Tuning a minibinder for a DUF4304 domain-containing protein

The target is a DUF4304 domain-containing protein from Acetobacteraceae.

Target sequence: MGRTTELRRAVADAFVPVAEAAGFRPDHRRMPTTLTFRRSVGGQVQILEIQWEKYGRPRFVLDYGACPGGGFAIDGRVFPPEEVFAGWLPASGRLKPGRGLGPGAWFRQDRPLLQRLLGRGALRPATEVAAELVALFPEVLRALDDGVRGPHITPLQP

Starting binder sequence: NSEELEEKIIEVLAKLAFRFIGDAEKAYKFVKEIFEDDGVSIRDVIVALFKAMIKYGFSPEDRELYLELVKLYRELEAQ

Predicted starting complex, target first:
């Protein structure tokens, strides 16, 4: 009943301070489906997007990207950095808990169907999932700072 | 309300899907089935459509529909 509420709280408690220590500021607008952070570095606005699962299942993805400070143009229309989706941006990526190439891996409390069929259906603790995000976040920083994609990043744009 | 916004989003997506399917009823049904899939977010579809439009080019009509989709999705996010 409050499954995603616990995960959102655990992420806020564990991850927001880490993102802020790296210079990211959370977007002041409260959005029900996303938690977005931005920092200005070297003429860019760098973006982190946590996207909560649309039906309230206790899982999320984290996307990152770097937007030119003047905004991002789509066919002549310029979107300011506060209106840009991270996945539009060149060299953008998604951080995932598993290694290797693959689409759509979630940070999640709920188990994939195969694990449930094998009798492993209990939810993971929300704090464990949030700690997993924190532990892997340095790969995002390396990607943004040095252009090096670690093994837990799936490219969203080349 | 969010249900009305989702229906408007479905309508815009169906218009975009019509380009590839060629039948309005089939395009609408296809889009609704995508929204019932628990592995796909609306934002993932928005990003995938951007990739497709980069690859195949933007018609003026497709650009306007895509921008309307983005606007509607932002309204949904604010709910």
């Amino acid at each position: 009943m409050g499954r995603t509420t616990e995960l959102r709280r655990a992420v806020a408690d564990a991850f927001v301070p880490v993102a802020e220590a790296a210079g990211f500021r959370p977007d002041h607008r409260r959005m029900p489906t996303t938690l977005t952070f931005r920092r200005s570095v070297g003429g860019q606005v760098q973006i982190l997007e946590i996207q909560w699962e649309k039906y309230g299942r206790p899982r999320f993805v984290l996307d990152y990207g770097a937007c030119p400070g003047g905004g991002f143009a789509i066919d002549g229309r310029v979107f300011p950095p506060e209106e840009v989706f991270a996945g539009w941006l060149p060299a953008s990526g998604r951080l995932k808990p598993g290694r290797g190439l693959g689409p759509g891996a979630w940070f999640r409390q709920d188990r994939p169907l195969l694990q449930r069929l094998l009798g492993r259906g209990a939810l993971r603790p929300a704090t464990e999932v949030a700690a997993e995000l924190v532990a892997l976040f340095p790969e995002v920083l390396r990607a943004l700072d040095d252009g090096v994609r670690g093994p837990h990043i799936t490219p969203l744009q080349p | 309300n969010s249900e009305e916004l989702e229906e408007k989003i479905i309508e815009v997506l169906a218009k975009l899907a019509f380009r590839f399917i060629g039948d309005a009823e089939k395009a609408y049904k296809f889009v609704k089935e995508i929204f019932e899939d628990d592995g796909v977010s609306i934002r993932d579809v928005i990003v995938a459509l951007f990739k497709a439009m980069i690859k195949y080019g933007f018609s003026p009509e497709d650009r306007e529909l895509y921008l309307e989709l983005v606007k509607l999705y932002r309204e949904l996010e604010a709910q």

All structures and binding outcomes described here come from computation, and none is an experimental measurement.

The parent sequence, meaning the best binder so far, is at first the starting design. Its R63, in helix 4, lies against target D75 and forms a salt bridge with it. What happens on mutating R to K at position 63?

Result: The variant ranks worse, and the model cannot place it reliably on the target. Lysine keeps the charge, so arginine's reach or its broad, hydrogen-bonding tip probably matters here.

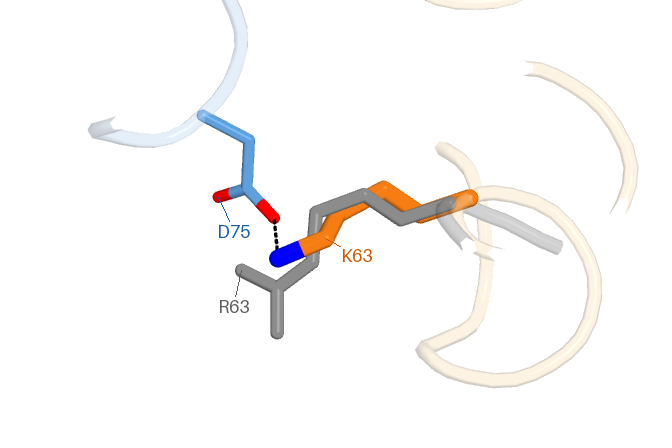
R to K at position 63 beside target D75, with the old side chain in gray, the new one in orange and target residues in blue. Dashes in these pictures mark polar contacts in a single prediction; some don't hold up in repeat predictions, and the text doesn't count them.

Binder D38, in helix 2, forms a salt bridge with target R57, while F50, in helix 3, rests on target F72, I74 and W88. How does a variant with D to N at position 38 and F to L at position 50 fare?

Result: It is predicted to bind more weakly, with no clear docking position. Losing the charge pair or the aromatic ring could be responsible.

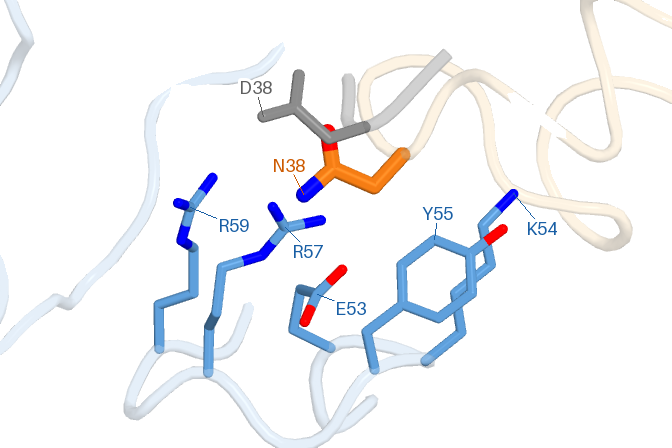
D to N at position 38, overlaid on the parent's pose, near target K54, Y55 and R57.

Binder D44, in helix 3, pairs with target R94, as R63 does with target D75, and F50 covers the hydrophobic patch around target W88. What follows from D to L at position 44, F to I at position 50 and R to Q at position 63?

Result: This combination ranks worse, and its placement is uncertain. It strips charge from both pairings and removes the ring, so no single cause can be picked out.

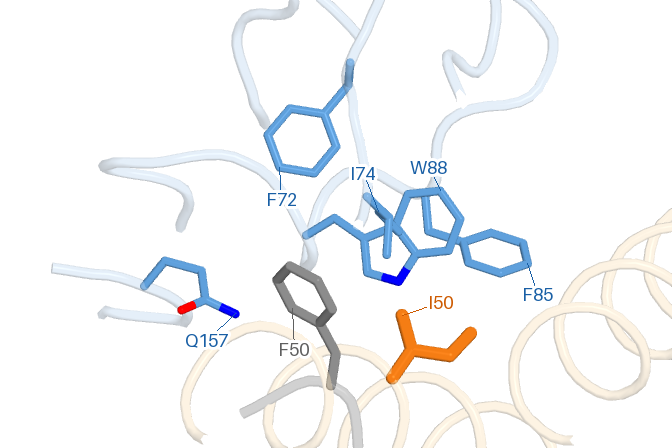
F to I at position 50, overlaid on the parent's pose, with target F72, I74 and W88.

In helix 3, binder R43 forms a salt bridge with target E49 and lies against Q51 and F85. D44 pairs with target R94, and K51 hydrogen-bonds to the backbone of target L156 while touching Q157. What about R to H at position 43, D to E at position 44 and K to N at position 51?

Result: Weaker binding is predicted, and no dependable complex emerges. Histidine and asparagine may be too short for the old partners, while glutamate shifts the charge outward.

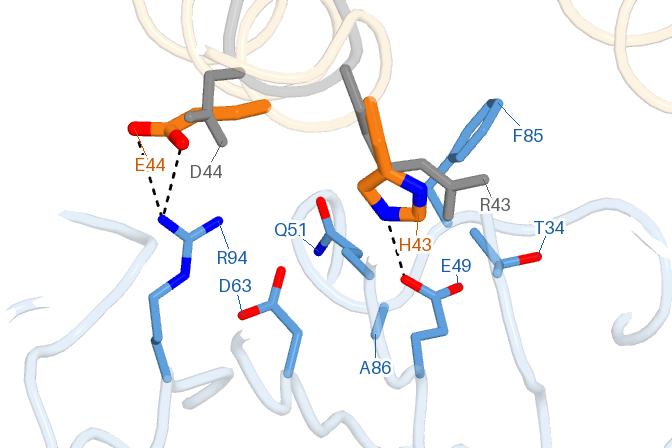
R to H at position 43 and D to E at position 44, near target E49, Q51 and R94.

Binder R43 meets target E49, Q51 and F85, and F50 meets target F72, I74 and W88. How do R to Y at position 43 and F to Y at position 50 compare with the parent sequence?

Result: The pair ranks worse, without a trustworthy pose. Tyrosine cannot form a salt bridge with target E49, which is a plausible cause, though this variant alone cannot separate the mutations.

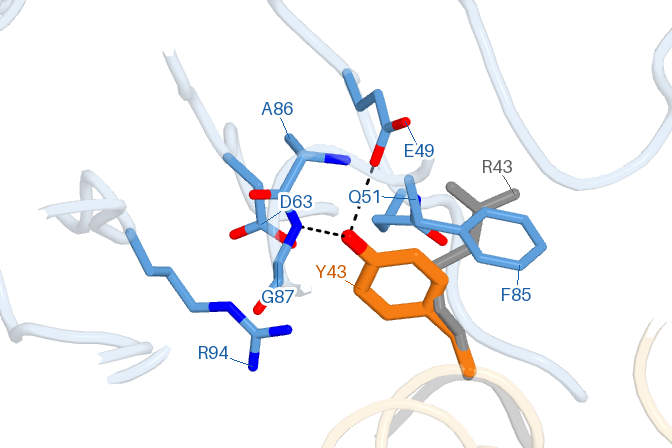
R to Y at position 43, near target E49, Q51 and F85.

Binder E77, in helix 4, only grazes target M31, P32, T33, T34 and F85. What does E to Q at position 77 do?

Result: The variant is predicted to bind more weakly and has no settled position. Such light contacts do not explain this, although the similar shapes of the side chains suggest that charge matters.

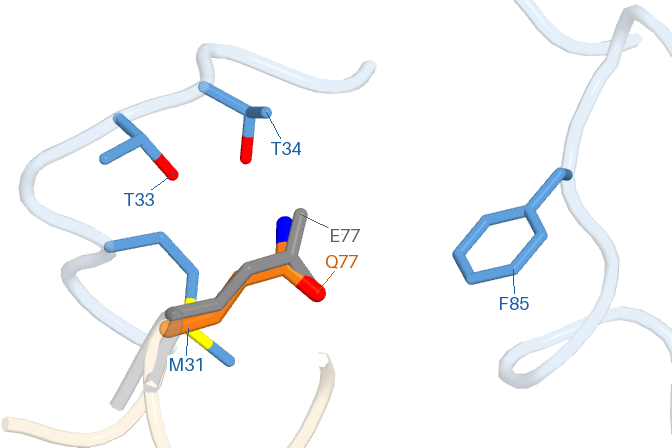
E to Q at position 77, overlaid on the parent's pose, near target M31, T33, T34 and F85.

Binder F35, in helix 2, makes a backbone hydrogen bond to target Y55. R43 pairs with target E49, and both it and Y73, in helix 4, lean on target F85. What comes of F to L at position 35, R to S at position 43 and Y to S at position 73?

Result: The ranking is worse, and the docking is unclear. Leucine can still make a backbone bond, so the likelier trouble is that small serines leave target F85 uncovered and E49 unpaired.

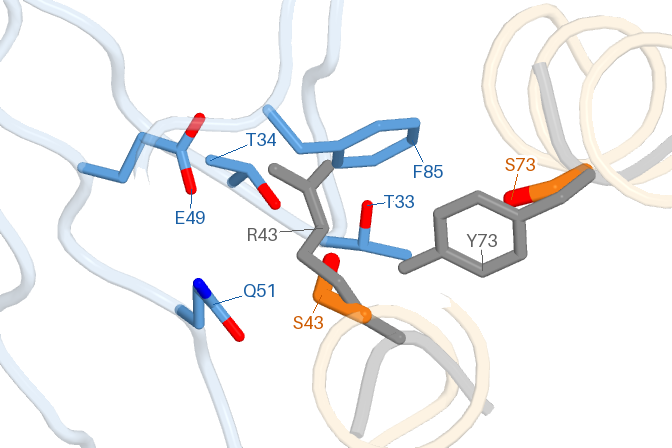
R to S at position 43 and Y to S at position 73, around target E49, Q51 and F85.

Binder R74, in helix 4, hydrogen-bonds to the backbone of target E83 and lies against E83 and F85. R43 pairs with target E49, and E77 brushes the target loop around T33. What is the effect of R to K at position 43, R to S at position 74 and E to D at position 77?

Result: Again the variant ranks worse and cannot be placed with confidence. Every replacement is smaller, so lost reach and packing may be to blame.

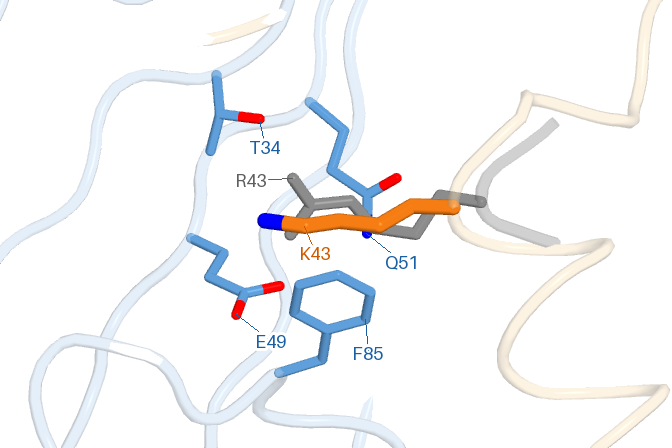
R to K at position 43, near target E49, Q51 and F85.

The parent sequence is still the starting design, with F50 against target F72, I74 and W88. What does F to Y at position 50 do by itself?

Result: It ranks better and becomes the parent sequence. Y50 keeps the same partners, while binder D38 stops packing against target R57 and binder V70 loses touch with target F85. The contacts do not explain the gain. They do suggest that a ring suits this patch, and that tyrosine at position 43 was the problem in the earlier pairing.

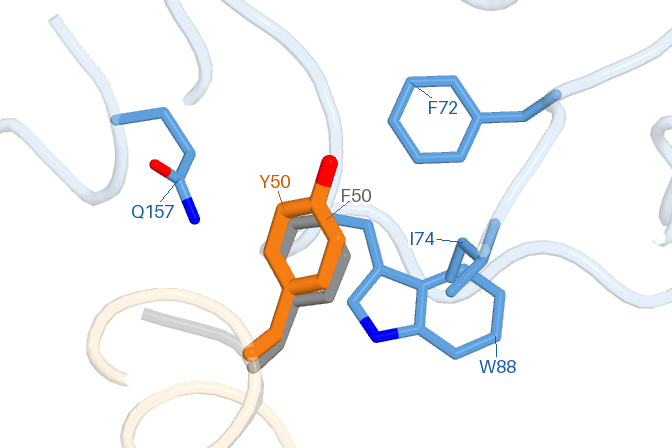
F to Y at position 50, with target F72, I74, W88 and Q157.

Binder K51 bonds to the backbone of target L156 and touches Q157, while E77 sits lightly by target M31 to T34. How do K to Q at position 51 and E to Y at position 77 fare?

Result: The variant is predicted to bind far more weakly, with no reliable pose. Both positions lose their charge, and a bulky ring may also crowd the target loop.

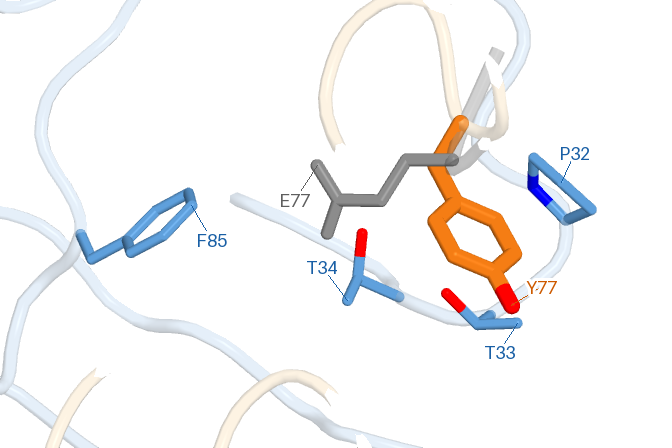
E to Y at position 77, near target P32, T33, T34 and F85.

Binder F35 bonds through its backbone to target Y55, I54 in helix 3 has no lasting target contact, and R74 engages target E83 and F85. What happens with F to I at position 35, I to K at position 54 and R to F at position 74?

Result: Tighter binding is predicted, and all three mutations enter the parent sequence. I35 keeps the backbone bond, and the binder's new K54 hydrogen-bonds to target Q157. F74 gives up the bond to target E83 but still lies against E83 and F85, so bulk may matter more than charge there. Elsewhere, binder S41 gains a hydrogen bond to target Q51, R43 packs against target E49, and D44 comes near the like-charged target D63. No one mutation can be credited.

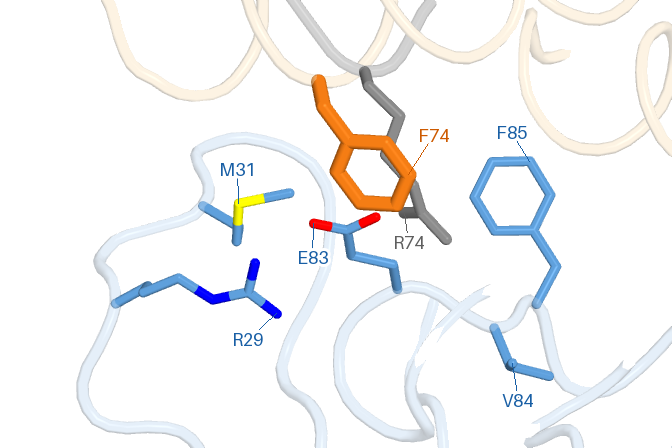
R to F at position 74, near target M31, E83 and F85.

Binder V70, in helix 4, nestles against target F79 and W88. What does V to Q at position 70 bring?

Result: This variant ranks far worse, and its docking is unresolved. A longer, polar side chain probably fits poorly against these aromatic rings, where its amide would lack hydrogen-bonding partners.

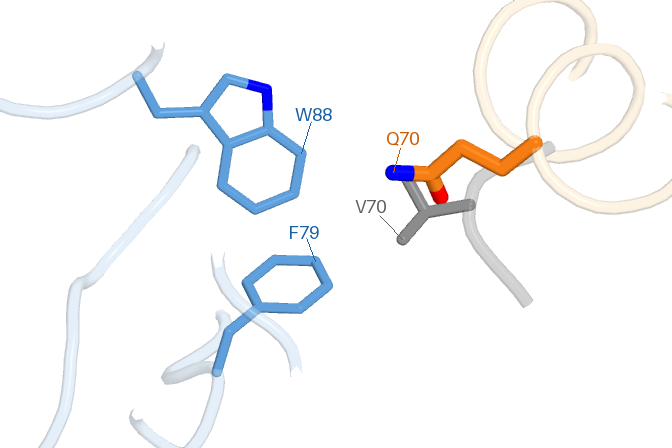
V to Q at position 70, beside target F79 and W88.

Binder R43 now touches target T34, Q51 and F85 besides pairing with E49. A helical turn away, V47 lies on target F85 and G87. What about R to W at position 43 with V to M at position 47?

Result: Much weaker binding is predicted, and no convincing complex forms in the model. Tryptophan cannot keep the salt bridge, and methionine may be too long for the close approach to target G87.

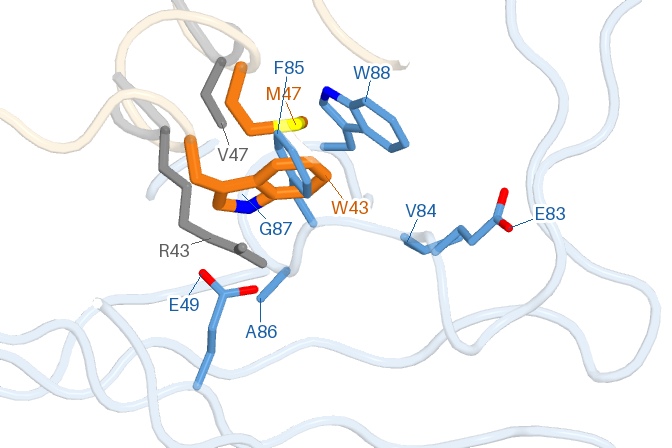
R to W at position 43 and V to M at position 47, overlaid on the parent's pose, near target E49, F85 and G87.

Binder I46, in helix 3, rests on target F85, whereas L69, in helix 4, makes no regular contact with the target. How do I to L at position 46 and L to A at position 69 compare?

Result: The variant ranks better, and both mutations are carried forward. L46 still rests on target F85, and A69 stays off the interface. Binder I35 now touches target K54, and binder D44 hydrogen-bonds to target Q51. A small shift in helix packing could account for this, but either mutation might be its source.

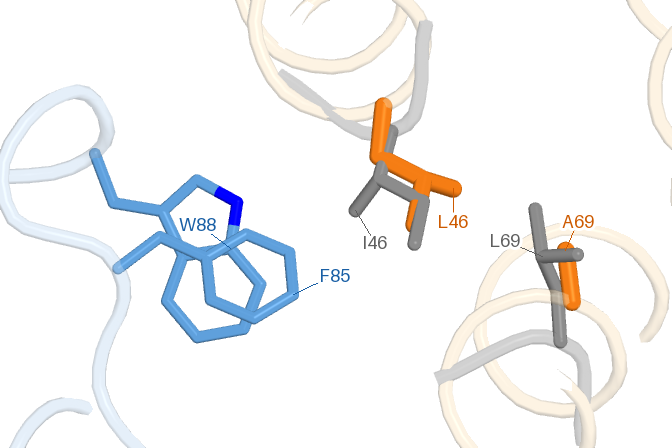
I to L at position 46 and L to A at position 69, with target F85 and W88.

Binder R43 retains its salt bridge to target E49, and F58, in the loop after helix 3, lies against target I74 and D75. What follows from R to E at position 43 and F to Y at position 58?

Result: The variant ranks far worse and lacks a credible pose. Glutamate would face the like-charged target E49, making repulsion a likely cause. The tyrosine's own effect remains unknown.

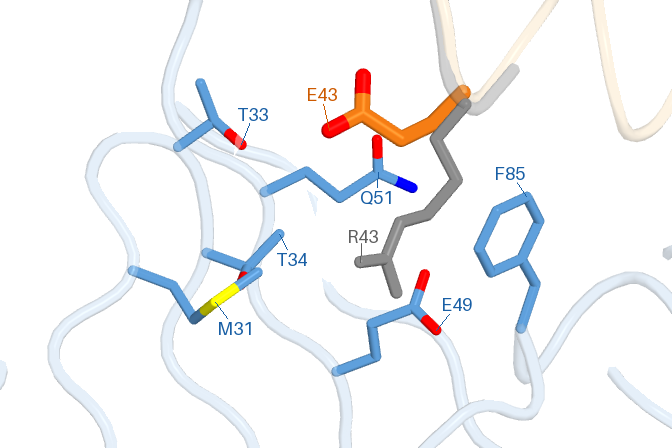
R to E at position 43, overlaid on the parent's pose, near target E49, Q51 and F85.

Binder F30, in helix 2, has no persistent target contact, and L67, in helix 4, touches target R77 and F79. What do F to I at position 30 and L to Y at position 67 do?

Result: The variant is predicted to bind more tightly and becomes the parent sequence. Y67 keeps the old packing and adds hydrogen bonds to the backbone of target I74 and D75, while binder Y66 now packs against target W88. Tyrosine's hydroxyl offers a plausible explanation, although I30, still off the interface, could contribute through the fold.

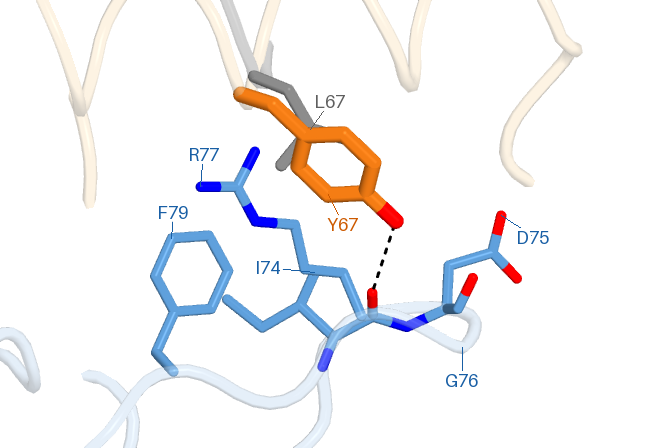
L to Y at position 67, beside target I74, D75, R77 and F79.

Binder L13, in helix 1, makes no consistent contact with the target. What is the effect of L to V at position 13?

Result: It ranks worse, so leucine stays. V13 is also off the interface, and contacts cannot explain the result. Valine is smaller and less suited to helices, so it may weaken the binder's own fold.

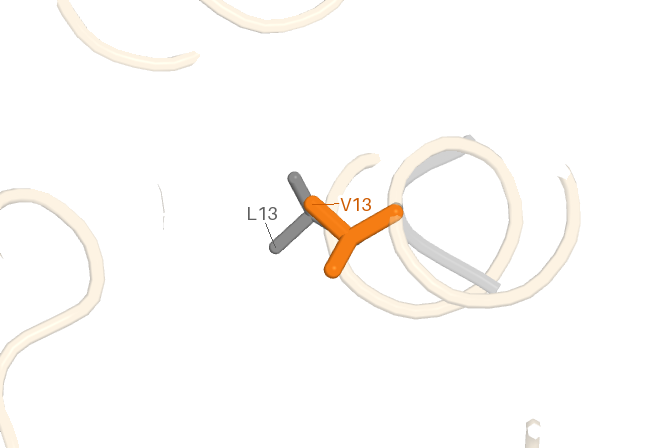
L to V at position 13, with no target residue close enough to be drawn.

The best design overall is the variant that introduced I30 and Y67, and it also inherits I35, L46, Y50, K54, A69 and F74. It ranks far better than the starting design, and its interface is predicted with confidence.

Final binder sequence: NSEELEEKIIEVLAKLAFRFIGDAEKAYKIVKEIIEDDGVSIRDVLVALYKAMKKYGFSPEDRELYYEAVKLYFELEAQ

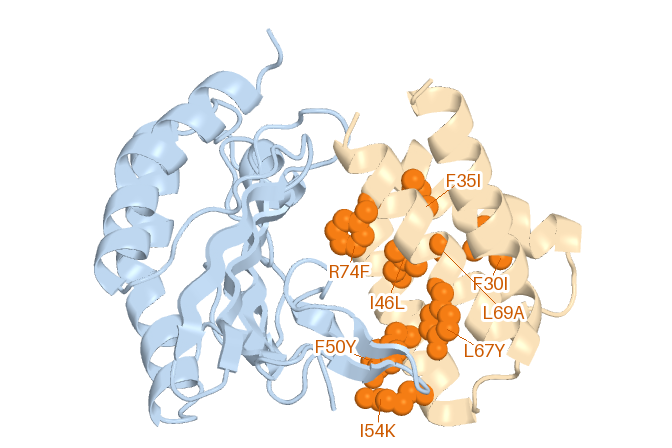
The final complex, with the target in pale blue, the binder in pale orange and side chains that differ from the start as orange spheres.

For this target, the predictions favor hydrophobic cover from helices 3 and 4. Binder Y50 supplies a ring for target F72, I74 and W88, and V70 provides a compact nonpolar fit against target F79 and W88. Binder L46, V47, Y73 and F74 surround target F85. Tyrosines at binder positions 66 and 67 combine packing with hydrogen bonds, to target W88 and to the backbone of target I74 and D75 respectively.

Around this core, the predictions favor arginine at binder position 63 for target D75 and at position 43 for target E49, although R43 was only ever replaced alongside other mutations. They also favor keeping binder E77, which in the final model hydrogen-bonds to target T33. Binder D44 pairs with target R94, and the lysines at binder positions 51 and 54 reach target L156 and Q157.

The clearest mutations to avoid, by these predictions, are glutamine at binder position 70 or 77, lysine at 63 and valine at 13. Evidence from combined mutations also argues against replacing R43 or K51, or removing the ring at position 50.